The target was lactamase.

Target sequence: MEITYLGHSCFKLKSKAGLVVYIDPFDPAMVGESLPKDVADVLLISHSHQDHSNTEVITGALNRDKTFVVDKEGEYEIAGVLVTALKTYHDKVDGAERGKNLVFSVMMDGLNLVHLGDLGHKLSSGAIEKLGSVDVLMTPVGGEYTIETETALETVKDISPGFMIPMHYKTEKSADSLNKLATLSHFLEKNKFPTTPESVHKIKLEQSSIPEDTQVLLMNA

Starting binder: MTIRRLILGVAPISDDYIVVREKDEDMDDDTIRIRLIDFNNGNRLLASFIGDPDVALEQFREFVQ

A model of the two together, with the target as the first chain:
């Protein structure tokens, strides 16, 4: 399978069979980064905020008549891709301030990929158990509106993924709405996991690509 | 081991698609499987959902429109 990082919390997952899954396409005006229009067979939306739910970027499906949108809790099988959407919260007060958040587990080409969305609280041990063995974990690290950088690192330790991909942080291109987020450099200063030597826009993964011990996989838009 | 699957109902959702409600023996009492089937295209499975049936129907109605 292939992972492309499109910026903020947006990822494109492509299977060997050519199935396309998009996660959390953003509004370019709100984020400050470009996001070209594209096709997706499955679209995963962690919550309804404009920086994670710009469905208009997705103009149709590649291998199907229409894009299947997952924006509700449950266990799905769509075109041979298994998706689990776990209800969590975008804050520490059970959604009273920032609402609900979905954590996605995507089973593709024998890999379990987990996207935390804008998780606002520490996951329970029961929630972590439901995720199973995690090969790739996409984690918000910018703090402010999500778990703090330190809590993100604790969550990575608790899940023990093969790869961890930092997301949802401030860049030089970030719009004013994101200017309070911590940077990738701030995360790297606190990180004690081994880190890939180079940042990549796109990576092809299979079972043999996954490290036995957690490694930070740097990706760029 | 073969888990028995009980069909609870079949209904159309559009001109071309049907919904099949199912339950496996080992599922919790409040959990069912719901399948979206392309009836006019070889009964192709378009999507499957396990969870709250009202959520599944909401997701599938949005898809088939």
């Amino acid at each position: 399978m292939e992972i492309t990082y499109l910026g903020h919390s947006c990822f494109k997952l492509k299977s060997k069979a050519g199935l396309v899954v998009y996660i959390d396409p953003f509004d370019p005006a709100m984020v400050g980064e470009s996001l070209p229009k594209d096709v997706a067979d499955v679209l995963l939306i962690s919550h309804s905020h404009q920086d994670h739910s710009n469905t208009e970027v997705i103009t149709g499906a590649l291998n199907r008549d229409k894009t299947f949108v997952v924006d509700k809790e449950g266990e799905y099988e769509i075109a041979g891709v298994l998706v689990t959407a776990l209800k969590t919260y975008h804050d520490k007060v059970d959604g009273a301030e920032r609402g609900k958040n979905l954590v996605f587990s995507v089973m593709m080409d024998g890999l379990n990929l987990v996207h935390l969305g804008d998780l606002g609280h520490k996951l329970s041990s029961g929630a972590i158990e439901k995720l199973g063995s995690v090969d790739v974990l996409m984690t918000p690290v910018g703090g402010e509106y999500t778990i703090e950088t330190e809590t993100a690192l604790e969550t990575v330790k608790d899940i023990s993924p093969g790869f961890m991909i930092p997301m949802h942080y401030k860049t030089e291109k970030s719009a004013d709405s994101l200017n309070k987020l911590a940077t990738l450099s701030h995360f790297l200063e606190k990180n004690k996991f081994p880190t890939t030597p180079e940042s990549v826009h796109k990576i092809k993964l299979e079972q043999s690509s996954i490290p036995e011990d957690t490694q930070v996989l740097l990706m760029n838009a | 081991m073969t888990i028995r699957r009980l069909i609870l109902g079949v209904a159309p959702i559009s001109d071309d698609y049907i919904v099949v409600r199912e339950k496996d023996e080992d599922m919790d009492d409040d959990t069912i499987r719901i399948r979206l089937i392309d009836f006019n295209n070889g009964n192709r499975l378009l999507a499957s959902f396990i969870g709250d049936p009202d959520v599944a129907l909401e997701q599938f109605r949005e898809f088939v429109q």

All structures were computed, and every effect on binding is a prediction rather than a measurement.

The first variant combined S48H and Q59D. Binder S48, on strand 4, had paired its backbone with target E77, while Q59, on the helix, had hydrogen-bonded to the backbone of target V69 and rested against K72 and Y76. Under these changes, the interface was predicted to become far weaker, and the starting binder remained the working design. No reliable bound arrangement emerged. The short, charged aspartate may have been poorly suited to a site near target Y76 and the acidic D71.

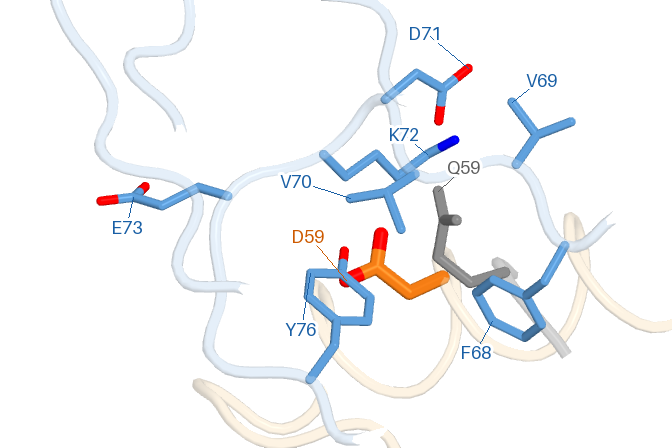
Binder Q59D is overlaid on the earlier pose near target V69, D71, K72 and Y76, with the old side chain gray, the new one orange and target residues blue. Each close-up shows one of several predicted models, with close polar atoms joined by dashes; the description keeps to bonds found in a majority of the models.

Next came I13L, in a binder loop without steady target contact, and F63Y, on the helix. Binder F63 had lain against target K66, T67 and F68, with a backbone hydrogen bond to K66. The prediction flagged a large possible loss of affinity. The binder could not be placed with confidence, so no contacts explained the loss.

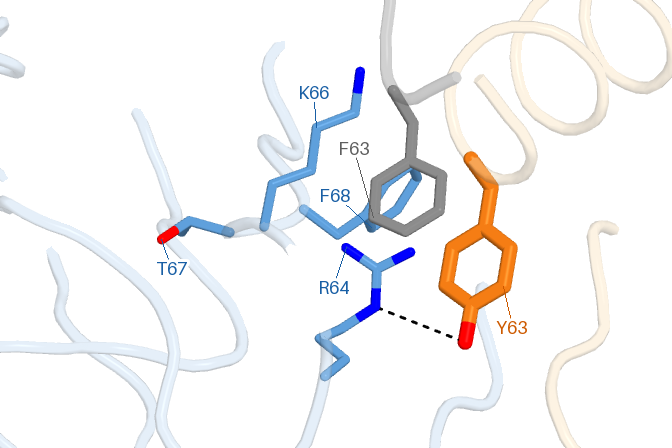
Binder F63Y is shown with target R64, K66, T67 and F68.

Another variant replaced the same ring through F63D and added E58W, where the binder's glutamate had leaned on target K72. The computed verdict on binding was a loss. Binder D63 formed a salt bridge with target R64 and still touched F68, but W58 found no lasting partner. The new charge pair probably did not repay the packing lost at target K66, T67 and K72.

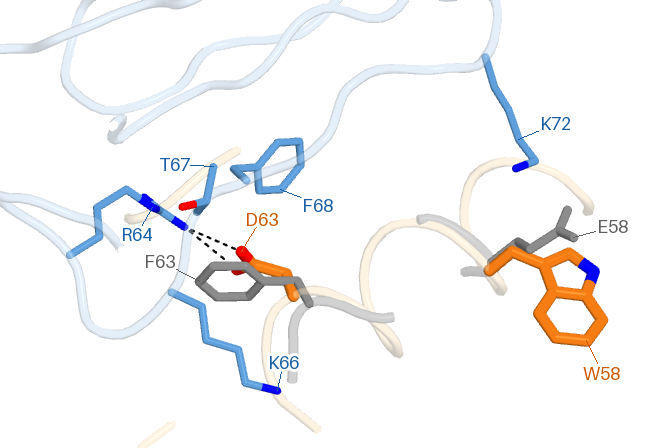
Binder F63D and E58W appear with target R64, K66, T67, F68 and K72.

F63Y was then paired with E25N. Binder F63 had covered target K66 through F68, whereas the loop residue E25 had made no consistent contact. What followed for predicted binding was severe impairment. Again the model gave no dependable complex. The recurring tyrosine was a suspect, although it had not been tested alone.

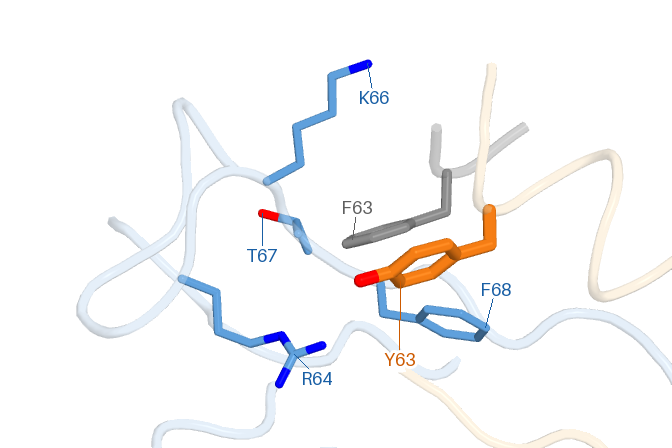
Binder F63Y is overlaid on the earlier pose beside target R64, K66, T67 and F68.

V55E and V64W altered the binder's helix, where V55 had packed against target K72 and V64 had only grazed K66. Applied together, they yielded a binder predicted to be much looser. Its position on the target was uncertain. Either a charge at a packing site or the bulk of tryptophan could have been responsible.

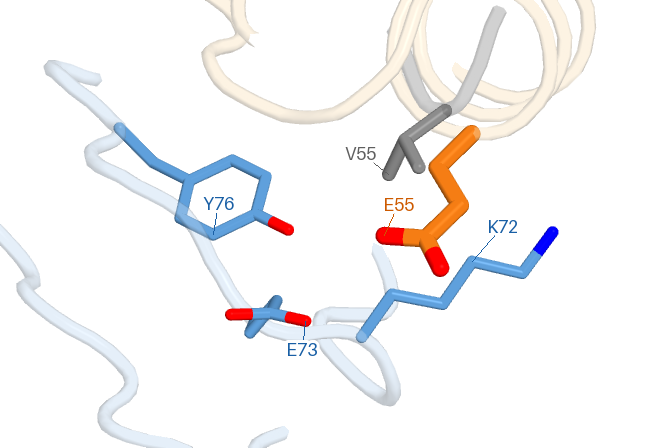
Binder V55E is shown with target K72, E73 and Y76.

F63L exchanged the binder's ring beside target K66, T67 and F68 for a branched side chain, and Q65R replaced the terminal residue, which had made a backbone hydrogen bond to target K66. Under this pair, the modelled interface became far weaker. No convincing pose was found. Leucine may have covered this surface less well than a ring, but its effect could not be separated from that of the arginine.

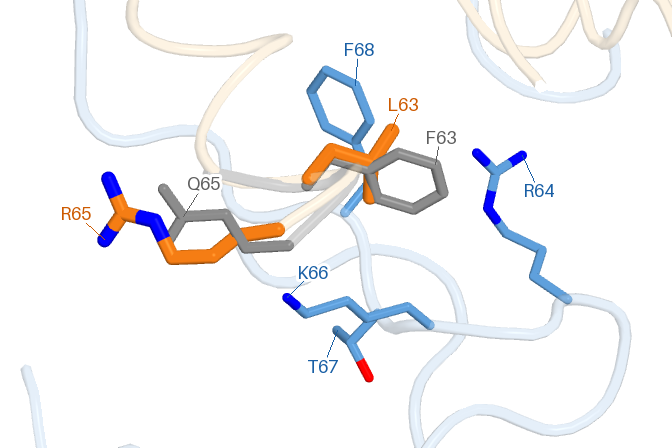
Binder F63L and Q65R appear beside target R64, K66, T67 and F68.

L46K and Q65V changed binder residues that had made backbone hydrogen bonds to target R64 and K66, respectively. The prediction pointed to little or no effect on affinity, and neither change was kept. Binder K46 traded its bond for a salt bridge with target D65, perhaps an even exchange. Binder V65 retained the bond to target K66, as a main-chain interaction often can when the side chain changes.

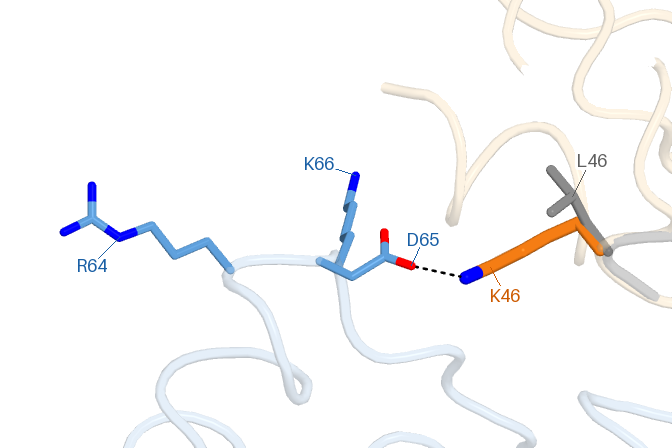
Binder L46K is shown with target R64, D65 and K66.

A47F enlarged a binder strand residue that had touched target F68, while Q59N shortened the glutamine that had reached target V69, K72 and Y76. The computed call was essentially no change in binding, so the working design stood. Binder F47 spread across target F68, Y76 and I78, and N59 touched F68 and hydrogen-bonded to Y76. Neighboring contacts also shifted: binder E58 gained a salt bridge with target K72, but binder F60 left target F68 and binder L46 lost its bond to target R64. The gains and losses apparently cancelled.

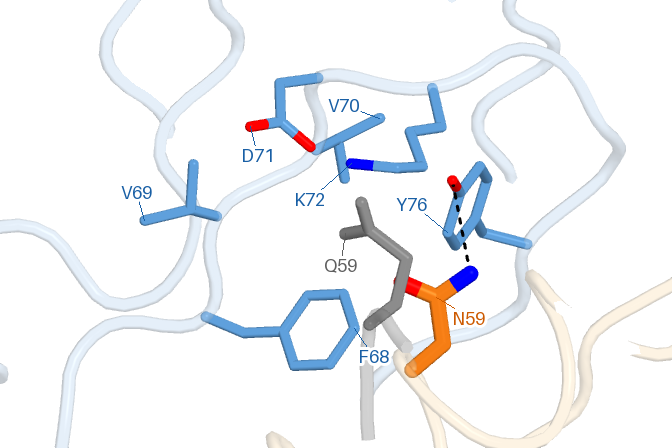
Binder Q59N appears among target F68, V69, D71, K72 and Y76.

F49T and F63Y replaced two binder phenylalanines, the first resting on target G74 and Y76 and the second on K66 through F68. The expected consequence for binding was impairment. Binder T49 hydrogen-bonded to the backbone of target E75 and still met Y76, while Y63 lay along target R64 and K66 through F68. However, binder E58 and Q59 no longer packed against target K72, which may have outweighed the added bond.

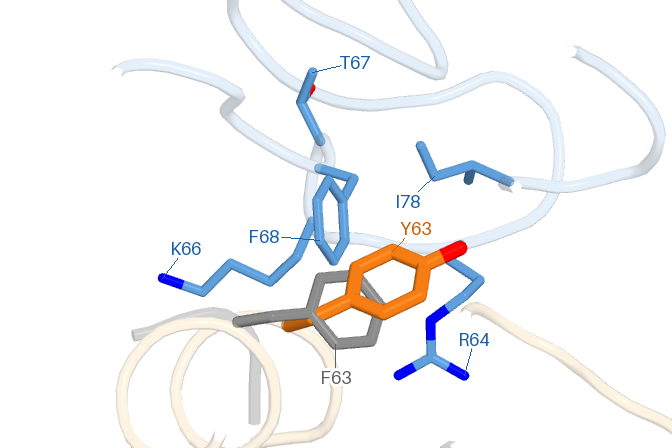
Binder F63Y is shown with target R64, K66, T67, F68 and I78.

E62R reversed a charge on the binder's helix that had sat close to the like-charged target D71, and V64I enlarged the residue that had brushed target K66. These changes yielded a binder predicted to be tighter, which became the working design. Binder R62 formed a salt bridge with target D71, lay against V69 and hydrogen-bonded to its backbone, while binder I64 made no steady contact. Turning repulsion into attraction was the likeliest explanation, although the arginine was not tested separately.

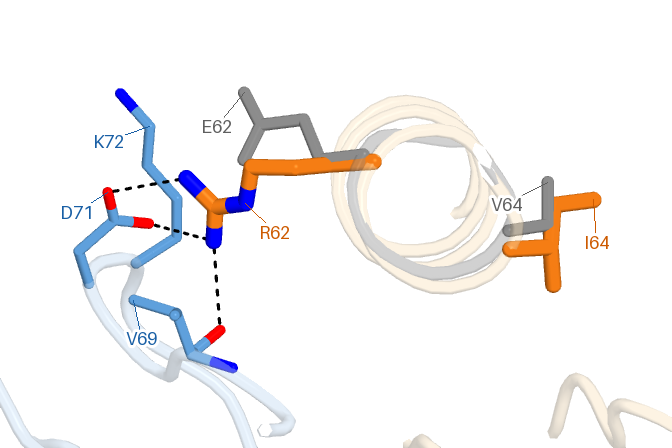
Binder E62R and V64I appear with target V69, D71 and K72.

On this background, L46D changed the binder residue bonded through the backbone to target R64, and R62Y replaced the arginine engaging target V69 and D71. Under these changes, the interface was predicted to become much weaker. Binder D46 paired its backbone with target A79 instead, and Y62 only skimmed target K66. Loss of the arginine's interactions and a shift in strand pairing could both have contributed.

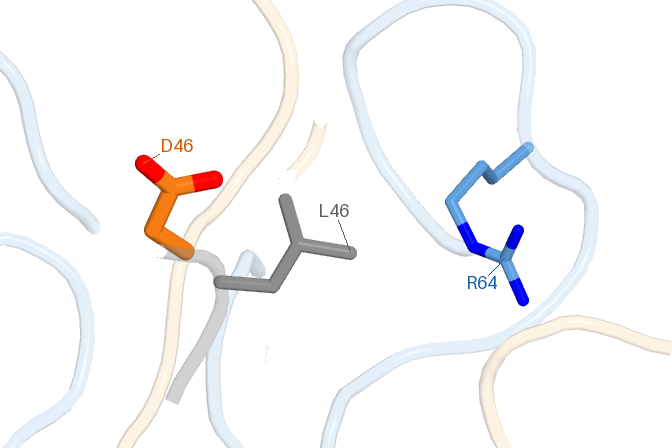
Binder L46D is shown beside target R64.

F49I and Q59I introduced isoleucine on the binder's strand and helix. In the working design, F49 had touched target G74 and Y76, and Q59 had hydrogen-bonded to target D71 and leaned on K72. The prediction flagged a possible gain in affinity, and both changes were carried forward. Binder I49 stayed against target Y76, while I59 met target F68, K72 and Y76. Together they plausibly gave the target's aromatic rings and the hydrocarbon stem of its lysine a better-fitting nonpolar surface.

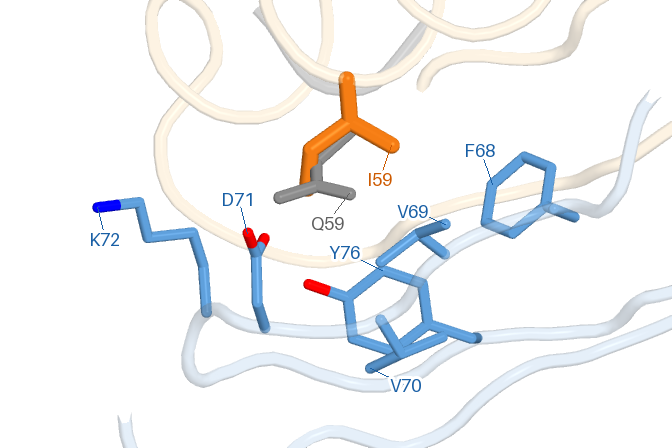
Binder Q59I appears among target F68, V69, D71, K72 and Y76.

I32A trimmed a residue on binder strand 3 with no persistent target contact, and F63Y added a hydroxyl to the ring that by then rested on target R64, T67 and F68. The computed verdict on binding was a gain, and both changes entered the working design. Binder Y63 lay against target K66, T67 and F68, binder L46 recovered a backbone bond to target R64 lost in the preceding step, and A32 stayed out of the interface. Since F63Y had previously accompanied losses, its effect may have depended on the accumulated changes or on room made by the alanine. The contacts did not settle the matter.

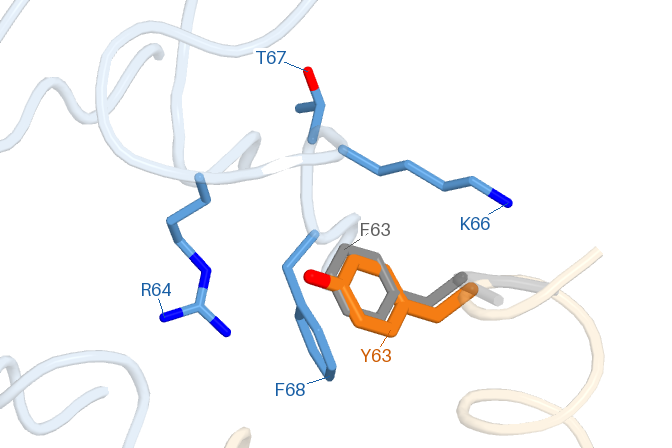
Binder F63Y is shown against target R64, K66, T67 and F68.

I7L, on binder strand 1, and L57I, on the helix, changed residues that had no regular contact with the target. What followed for predicted binding was no appreciable effect, and the pair was set aside. Neither new residue engaged the target, so these conservative exchanges probably left the binding surface intact.

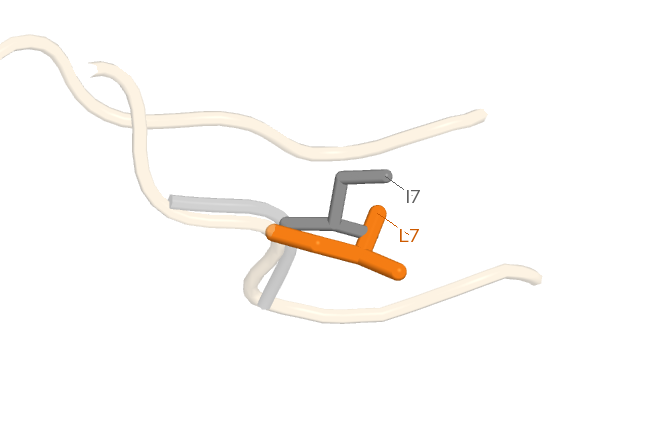
Binder I7L is shown with no target residue close enough to be drawn.

I50T altered a binder residue whose backbone had paired with target E75, and I59E replaced the isoleucine lying among target F68, K72 and Y76. Applied to the working design, they yielded a binder predicted to be looser. Binder T50 preserved the pairing, but E59 lost the aromatic contacts and approached target D71, while still touching K72. Binder R62 also stopped packing against target V69 and came near the positive K72. Lost nonpolar contact and charge repulsion were the likely costs, consistent with the earlier variant containing Q59D.

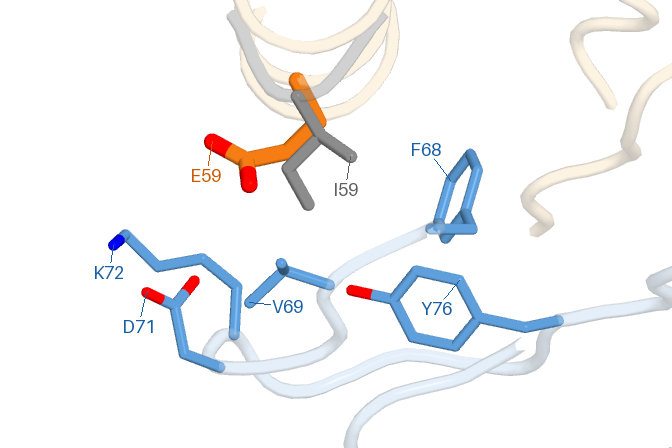
Binder I59E appears with target F68, V69, D71, K72 and Y76.

S48R and I50N changed binder strand residues whose backbones had paired with target E77 and E75. Under these changes, the modelled interface became neither clearly stronger nor weaker, and the working design was retained. Both pairings survived, and binder R48 added packing and a salt bridge with target E77, while binder I64 lost a backbone bond it had by then formed to target K66. The salt bridge may have added little because water competes for charges at a protein surface.

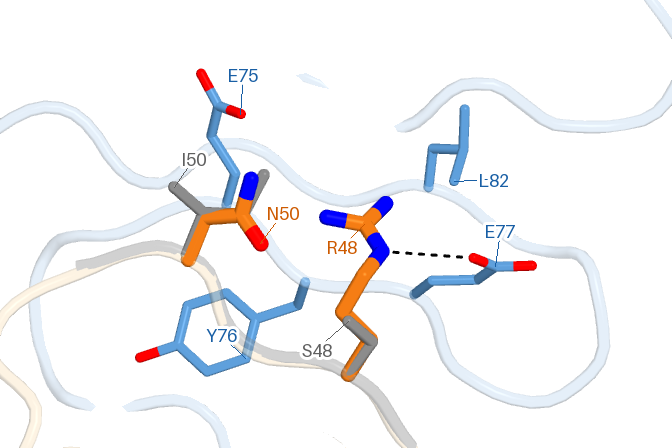
Binder S48R and I50N are shown with target E75, Y76, E77 and L82.

The best design overall carried I32A, F49I, Q59I, E62R, F63Y and V64I, and was predicted to bind far better than the starting binder, with a confidently modelled interface.

Final binder: MTIRRLILGVAPISDDYIVVREKDEDMDDDTARIRLIDFNNGNRLLASIIGDPDVALEIFRRYIQ

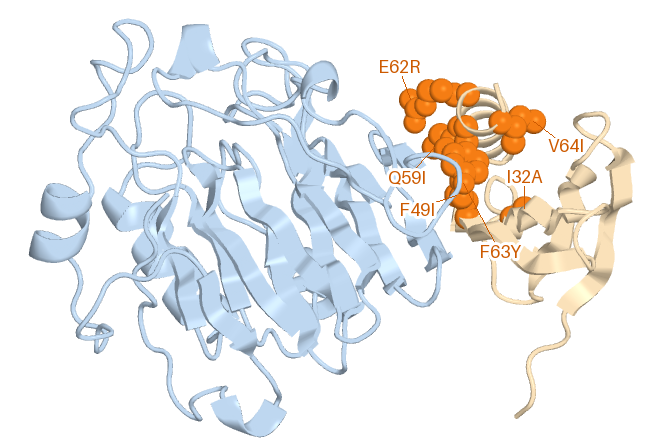
The final complex is shown with the target pale blue, the binder pale orange and the side chains that differ from the start as orange spheres.

Against this target, the predictions favored a binder that paired a strand with target E75 and E77 and laid a helix across the neighboring surface. Binder positions 48 and 50 supplied that pairing through their backbones and tolerated polar side chains, while positions 46, 64 and 65 added backbone bonds to target R64 and K66. Nonpolar binder residues A47, I49, V55, I59 and F60 covered target F68, K72 and Y76. Arginine at binder position 62 complemented target D71 and the backbone of V69, and an aromatic ring at 63 covered target K66 through F68, with tyrosine favored only in the later background alongside I32A.

The predictions disfavored variants with acidic residues at binder positions 46, 55 or 59, with glutamate or tyrosine in place of arginine at 62, or without a ring at 63. Because every change was made with a partner, these preferences remained inferences. Taken together, they favored preserving the strand pairing, keeping charge off the target's aromatic patch and offering a positive side chain to target D71.